# Mutating a minibinder against a Bacteroidota toxin

The binder covered a patch of strands and loops on a toxin from Bacteroidota, taking in a hydrophobic loop, a polar stretch of strand and the chain's C-terminal tail. All structures and outcomes here were computational predictions, and none was tested by experiment.

Target (possibly one domain of the toxin): MTSIAAIESFLQDFKYKLGFWGLFLRTERGKNFETIKELEYSVEDVKNELRDLAVANYSGGPLSDVLYKGADMWVFGKMVQSREVYIKIALGQPSSKVICISFHFAEHSMIYPYK

Starting minibinder, 69 residues: MDEAYFRTPEGNVYLYHMLMDIPDSLSPSEAAIYRRAIDLLRRSDNPRLRRWGRENAPALRRRIARAAA

Here is the predicted structure of the unmutated complex.
Amino acid sequence: MTSIAAIESFLQDFKYKLGFWGLFLRTERGKNFETIKELEYSVEDVKNELRDLAVANYSGGPLSDVLYKGADMWVFGKMVQSREVYIKIALGQPSSKVICISFHFAEHSMIYPYK
Amino acid sequence: MDEAYFRTPEGNVYLYHMLMDIPDSLSPSEAAIYRRAIDLLRRSDNPRLRRWGRENAPALRRRIARAAA
Repeated sequence: MTSIAAIESFLQDFKYKLGFWGLFLRTERGKNFETIKELEYSVEDVKNELRDLAVANYSGGPLSDVLYKGADMWVFGKMVQSREVYIKIALGQPSSKVICISFHFAEHSMIYPYK
Repeated sequence: MDEAYFRTPEGNVYLYHMLMDIPDSLSPSEAAIYRRAIDLLRRSDNPRLRRWGRENAPALRRRIARAAA
């Protein structure tokens, strides 16, 4: 399946772009907005959670977008204020912001292959 | 839908994450795809994903129905 080295490479690229170009957070998704509101998080707080992602948080990816023909998506999970949060992110276009597609409380338990 | 991909180990993980992240609104054709994803996962060769699919199918079907309403 996806190797630890591949996950580490993605995270290195993602975190570099996050620091240099910033984050586009899809807040128009109601679940993302409601989760962030309930946590009382700023965009910077969300960025900090993404900055801390590690291999142990990996849940899936790269997910080839067979339905929408978009960029590969990567899924992570972590406990934030004692609640499990589902995180789906993508590198985005070259020289552009990284994208956080999902940042919301998990409605079902998550699976962590390397935890 | 090309079910050959979705029966692979990678395709099963894709289905799992589709179902973990159902959009707020679904068209009728999208809802059919999500319902099919449940059926595929309930019959997965991966025991953990098969169990997850079977345990969560009722809640997932209700969630899809709400999104499609």

The binder met this surface with its first, second and fourth helices and the loop after helix 2. Each mutant was made from the best design so far and compared with it.

## 1. Y5F, D21Q, A59H, L60T

This mutant was strongly disfavored by the calculation. In the starting design, binder Tyr5 lay against target Val66, binder Asp21 formed salt bridges with target Arg29 and Lys88, and binder Leu60 rested on target His108, which binder Ala59 only grazed. The mutant could not be placed reliably, and no single mutation could be blamed.

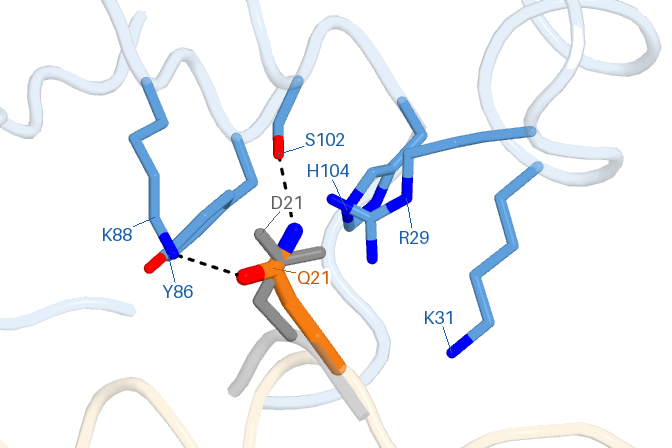
D21Q near target Arg29, Tyr86 and Lys88, with the old side chain gray, the new one orange and target residues blue. Only one of the repeated predictions is pictured each time, with dashes for its possible hydrogen bonds; the text goes by what most predictions agree on, which may be fewer bonds.

## 2. D21N, D24E, A59R, R63K

Predicted affinity fell sharply, and the binding mode became uncertain. Binder Asp21 had salt-bridged target Arg29 and Lys88, binder Asp24 had hydrogen-bonded to the backbone of target Gly30, and binder Arg63 had paired with target Glu107. Even similar side chains differ in charge or reach, so several polar contacts may have suffered together.

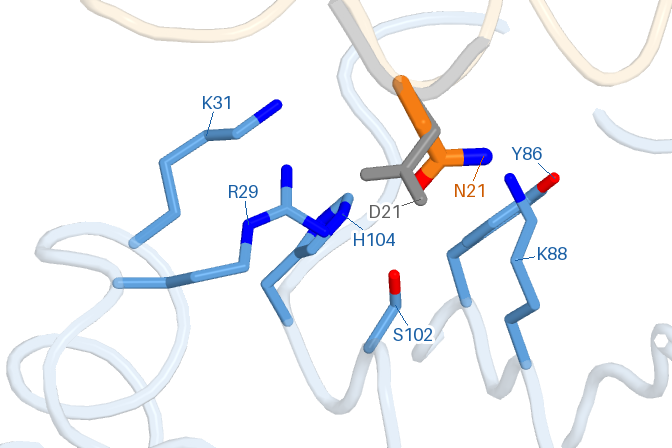
D21N near target Arg29, Lys88 and His104, with the mutant laid onto the earlier design's pose.

## 3. D21Q

Predicted binding was about unchanged, and the starting design stayed. Binder Gln21 gave up the salt bridges but hydrogen-bonded to target Lys88, Ser102 and His104, still lying against target Tyr86. A neutral amide could apparently stand in for the carboxylate here, so D21Q alone did not account for mutant 1.

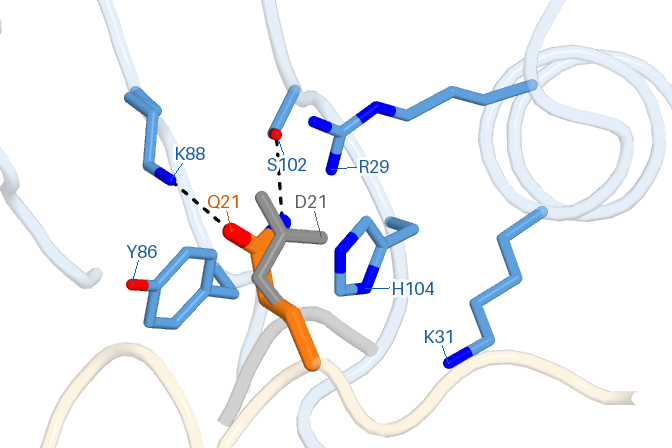
D21Q among target Arg29, Tyr86, Lys88, Ser102 and His104.

## 4. Y14L, M20Q, D24Q, W52N

The result was a much poorer predicted binder, with no dependable pose. Binder Tyr14 had covered target Leu63, Val66 and Leu67, binder Met20 had lain against target Tyr86 and His108, and binder Trp52 had also met His108. Shrinking the aromatics and making the methionine polar plausibly removed too much nonpolar surface, though the effects could not be separated.

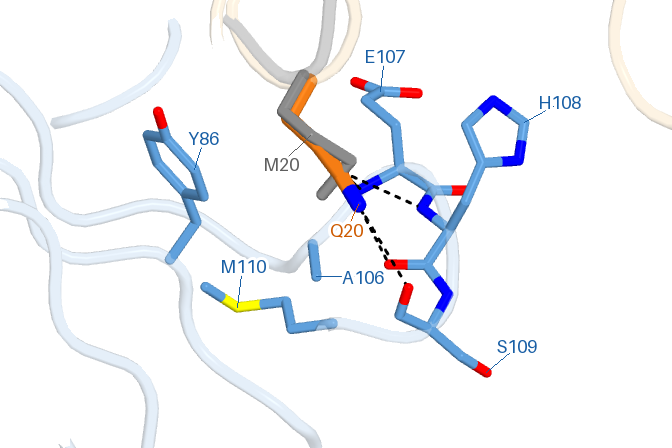
M20Q beside target Tyr86, Ala106 and His108.

## 5. Y5F, Y14I, M20F, W52T

This combination was also predicted to bind far worse, and its placement was unreliable. Binder positions 14 and 20 stayed hydrophobic, but branched or rigid side chains may not have reproduced the fit against the target's Leu63 loop and Tyr86. Threonine at binder position 52 also offered target His108 much less surface than tryptophan.

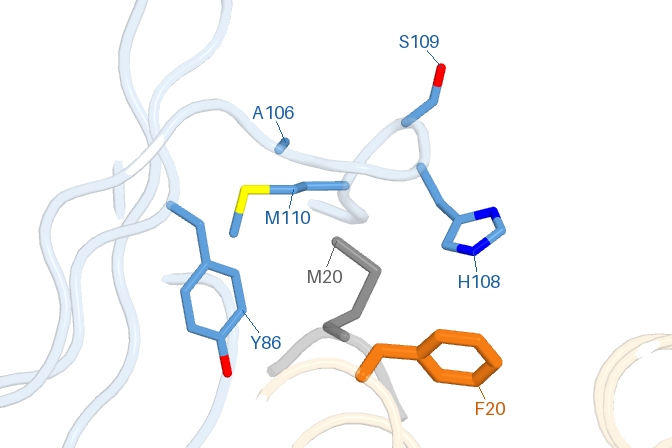
M20F next to target Tyr86, His108 and Met110.

## 6. M20H

On its own, this mutation lowered predicted affinity steeply and left no trustworthy complex. Binder Met20 had fitted against the rings of target Tyr86 and His108. A flexible, nonpolar chain can mold itself to such neighbors, which a rigid, polar imidazole probably could not.

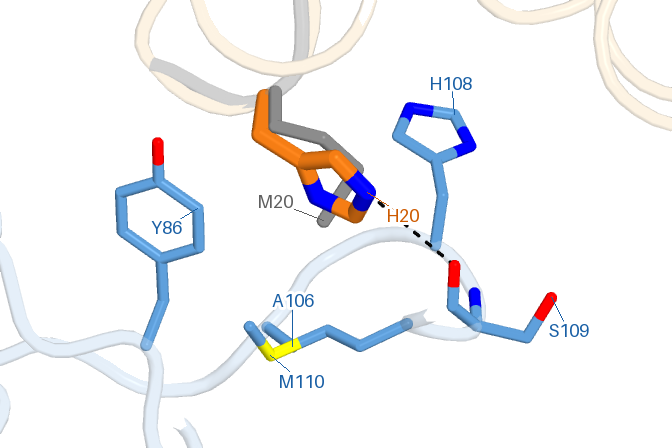
M20H with target Tyr86, Ala106 and His108.

## 7. M20P

The calculation disfavored proline, though less severely than histidine, and again gave no reliable pose. Proline lacks the reach that brought binder Met20 to target Tyr86 and His108. Having no backbone NH, it may also have distorted the end of binder helix 2.

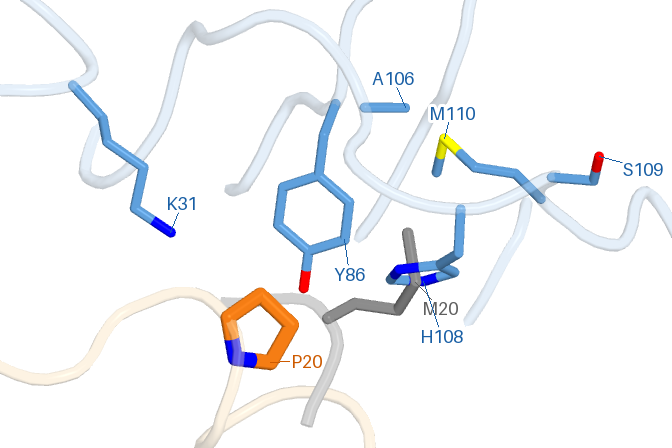
M20P near target Tyr86 and His108.

## 8. Y14R, M20N, I22K, R63H

This mutant was predicted to bind worse. Binder Arg14 kept contact with target Leu63 and Val66 and hydrogen-bonded to Ser64, but lost Leu67. Binder Asn20 traded contact with target His108 for a hydrogen bond to the Ser109 backbone. Binder Lys22 and His63 both hydrogen-bonded to target His108, while binder Asn56 let go of it and the salt bridge to target Glu107 disappeared. The new polar contacts apparently did not repay the losses.

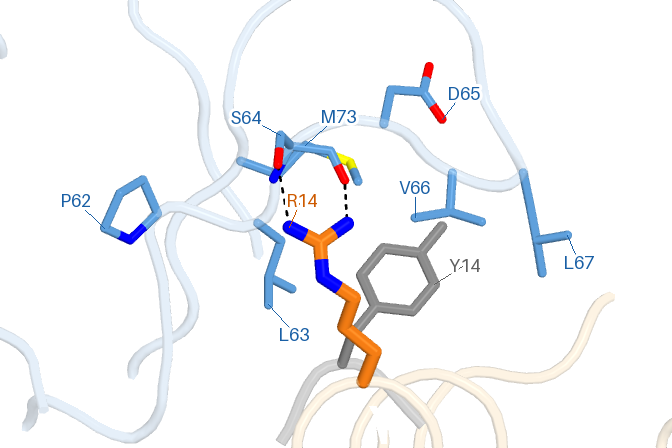
Y14R along target Leu63, Ser64, Val66 and Leu67.

## 9. F6L, Y16H, D21A, L60A

Predicted binding weakened greatly, and the model could not settle on a complex. The original binder residues Phe6, Tyr16 and Leu60 had touched target Val66, Ile111 and His108, respectively. Alanine at binder position 21, unlike glutamine, could offer no side-chain hydrogen bonds to target Lys88, Ser102 or His104. That was a plausible cause, but it was not isolated.

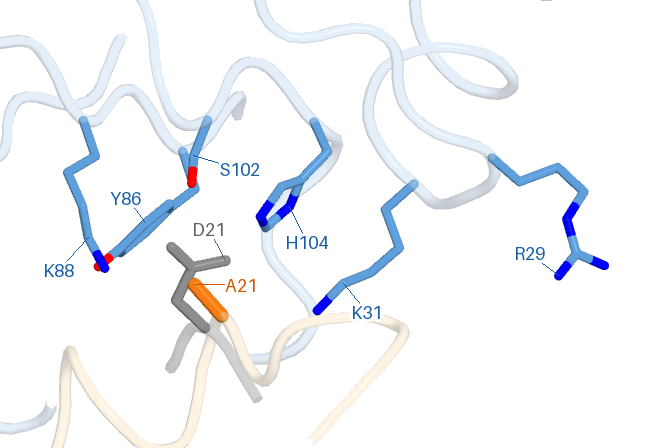
D21A facing target Lys88, Ser102 and His104.

## 10. D24N

The calculation showed no real preference, so the starting design remained the best so far. Binder Asp24 had hydrogen-bonded to the backbone of target Gly30, whereas Asn24 leaned against target Lys31. Neither the charge nor that hydrogen bond seemed essential.

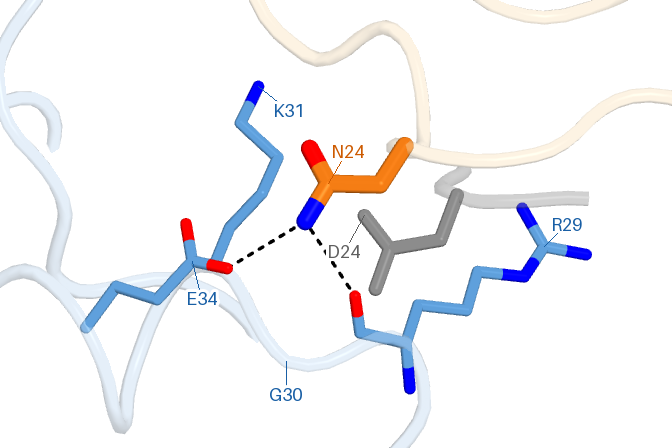
D24N beside target Gly30 and Lys31.

## 11. R63Q

Predicted affinity rose, and this mutant became the best design so far. Binder Arg63, in helix 4, had formed a salt bridge with target Glu107 but also sat close to the positive target Lys31. Gln63 hydrogen-bonded to target Glu107 and His108 instead. The likely lesson was that a neutral amide kept polar contact while removing repulsion, which made the salt bridge worth giving up.

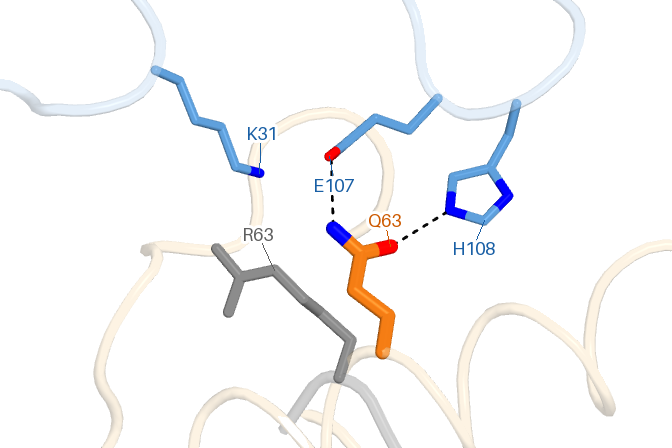
R63Q with target Lys31, Glu107 and His108.

## 12. Y16V, R48Q, A59G, L60I

The calculation favored this set, and it was carried forward with R63Q as the best design so far. Binder Val16 lost the tyrosine's packing and hydrogen bond with target Ile111, and binder Gln48 only brushed that residue. Binder Ile60 kept the contact with target His108, while binder Gly59 remained marginal. Elsewhere, binder Met20 gained target Ala106 and binder Asn56 settled back against His108. A subtle repacking may have helped, but the contacts did not clearly explain the gain or single out a mutation.

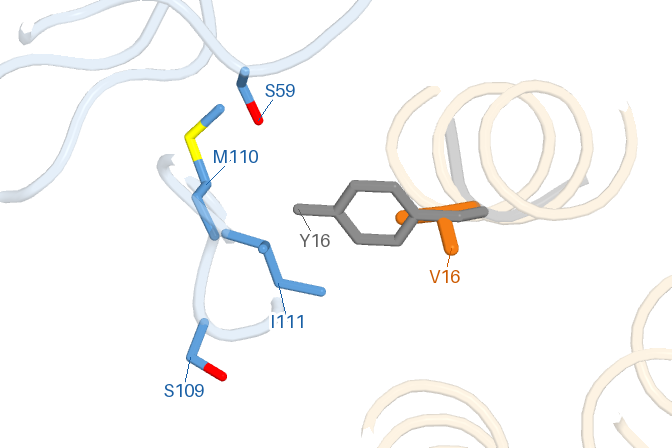
Y16V near target Ser59 and Ile111.

## 13. L19G, D21N, L49V, Q63K

This mutant was a far poorer predicted binder and had no well-defined pose. Binder Leu19 and Leu49 had hardly met the target, so trimming them may have loosened the binder's own helices. Binder Asn21 removed the charge facing target Arg29 and Lys88 without offering glutamine's reach, and binder Lys63 restored a positive charge near target Lys31. Any of these could have contributed.

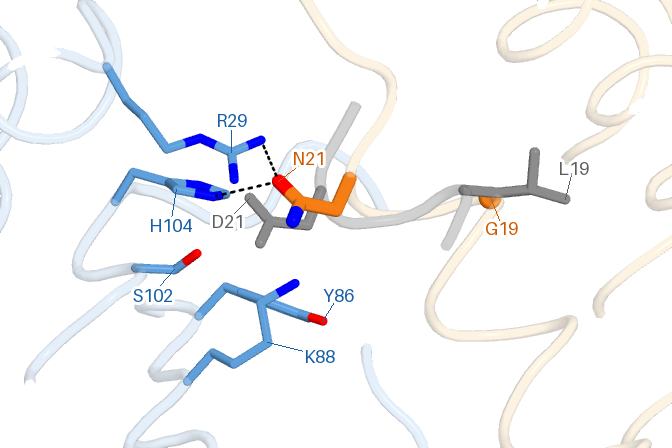
D21N and L19G, with target Arg29, Tyr86 and Lys88.

## 14. H17I

Predicted affinity dropped heavily, leaving the binder's position in doubt. Binder His17, in helix 2, had nestled against target Ser59, Leu63 and Val75 while hydrogen-bonding to the Ser59 backbone and to Tyr86. Isoleucine is hydrophobic but has no polar side-chain atoms, suggesting that this site needed both a flat shape and hydrogen bonding.

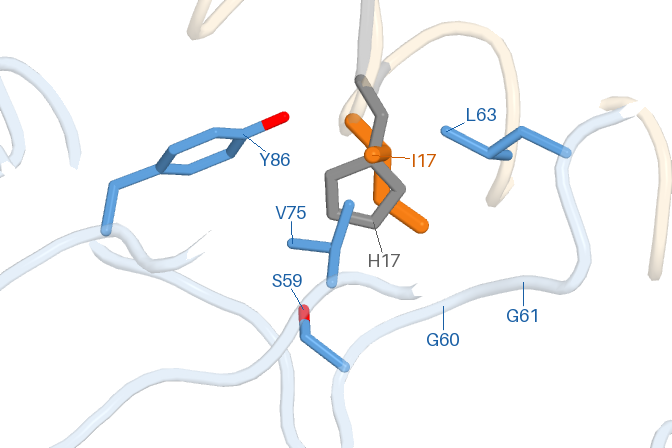
H17I among target Ser59, Leu63, Val75 and Tyr86.

## 15. M18E

The calculation strongly disfavored glutamate here and found no convincing complex. Binder Met18 had lain against target Leu67. That contact had vanished in mutant 3 at no evident cost, so the likelier problem was the price of stripping water from a carboxylate beside a hydrophobic loop.

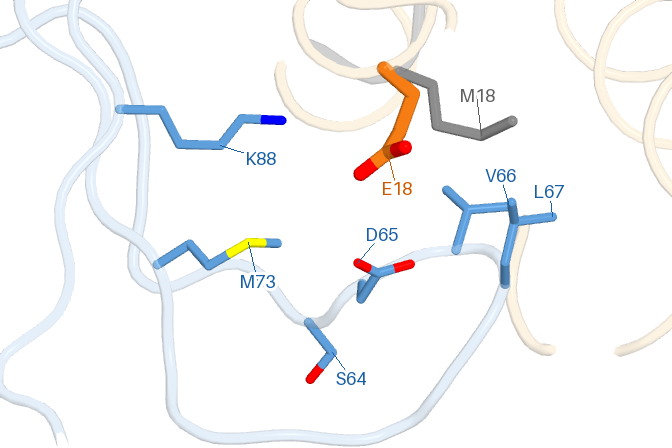
M18E next to target Val66 and Leu67.

## 16. W52L, N56R, P58R, Q63Y

These helix 4 mutations were predicted to bind much worse. Binder Leu52 still met target His108, but lost the tryptophan's contact with Ile111 and its hydrogen bond to the Ser109 backbone. Binder Tyr63 lost the glutamine's hydrogen bonds, binder Ile60 came off target His108, and binder position 58 still made no lasting contact. Binder Arg56 gained a salt bridge to target Glu107, which evidently did not compensate.

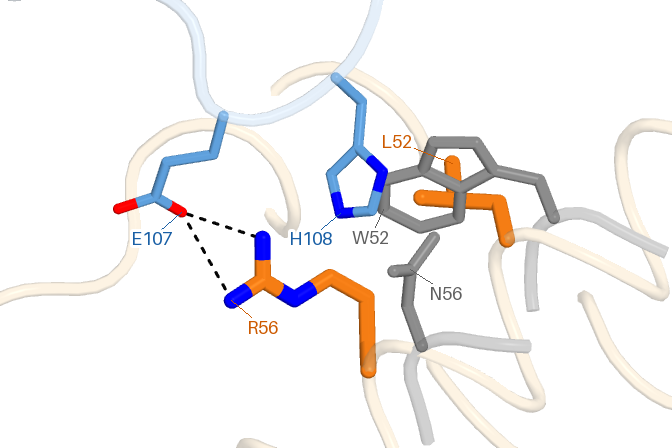
N56R and W52L by target Glu107 and His108, with the old binder laid onto the new pose.

## 17. L19S, M20F, D24N, Q48E

A large fall in predicted affinity followed, with no credible placement. D24N had been neutral alone in the starting design, and binder residues 19 and 48 lay at the fringe of the interface. Suspicion therefore fell on replacing binder Met20, which touched target Tyr86, Ala106 and His108, with a rigid ring, although the other mutations could not be cleared.

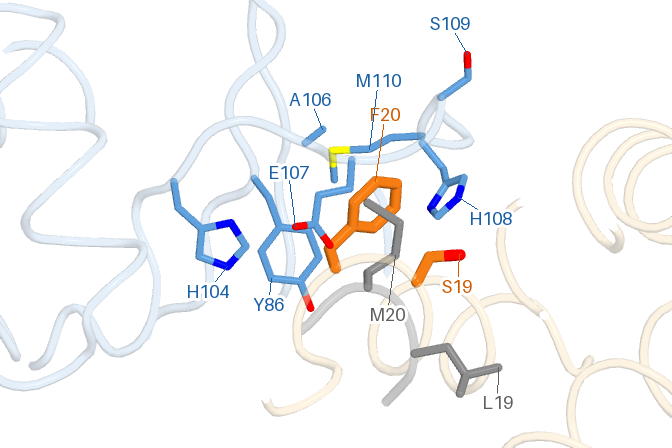
M20F and L19S near target Tyr86, Ala106 and His108.

## 18. N56D

This mutant was predicted to bind far worse. Binder Asp56 still touched target His108 but lost the asparagine's hydrogen bond to it, and binder Met20 lost contact with target Ala106. Aspartate cannot donate a hydrogen bond as the amide can, and its charge may also have been repelled by nearby target Glu107.

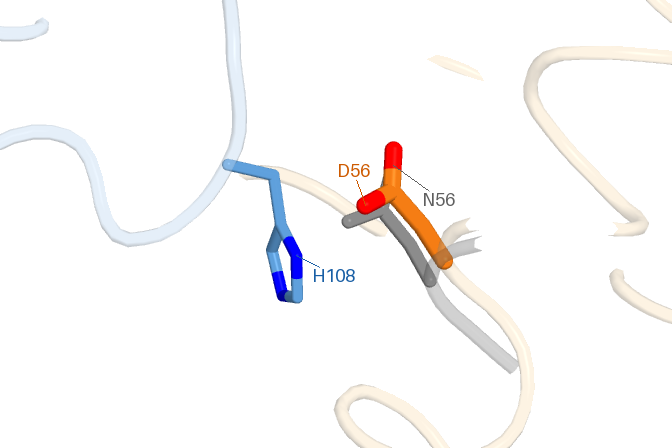
N56D against target His108.

## What this target wants from a binder

The best design overall was mutant 12, carrying Y16V, R48Q, A59G, L60I and R63Q. It was predicted to bind far better than the start, with a confidently modelled interface.

Final sequence: MDEAYFRTPEGNVYLVHMLMDIPDSLSPSEAAIYRRAIDLLRRSDNPQLRRWGRENAPGIRRQIARAAA

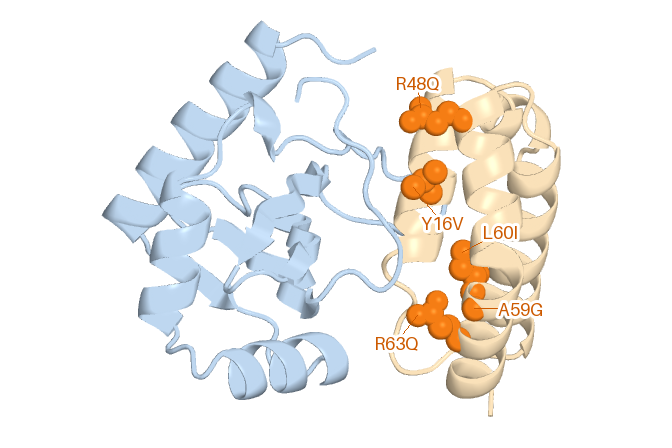
The final complex, with the target pale blue, the binder pale orange and side chains that differ from the start as orange spheres.

The predictions favored a core built on binder helix 2: histidine at 17 to pack and hydrogen-bond near target Ser59 and Tyr86, methionine at 18 beside target Leu67, and flexible methionine at 20 against target Tyr86, Ala106 and His108. Binder position 21 accepted aspartate or glutamine, both able to hydrogen-bond to target Ser102 and His104, and position 24 accepted aspartate or asparagine. Binder aromatics at 5, 6 and 14 covered the target's Val66 loop, though none was tested alone.

Around target His108, the calculation favored neutral amides at binder positions 56 and 63, supported by Trp52 and Ile60, while binder Tyr16 and Arg48 were dispensable in the combination tried. The predictions argued against negative charge at binder positions 18 and 56, arginine at 63 beside target Lys31, isoleucine at 17, and rigid rings at 20.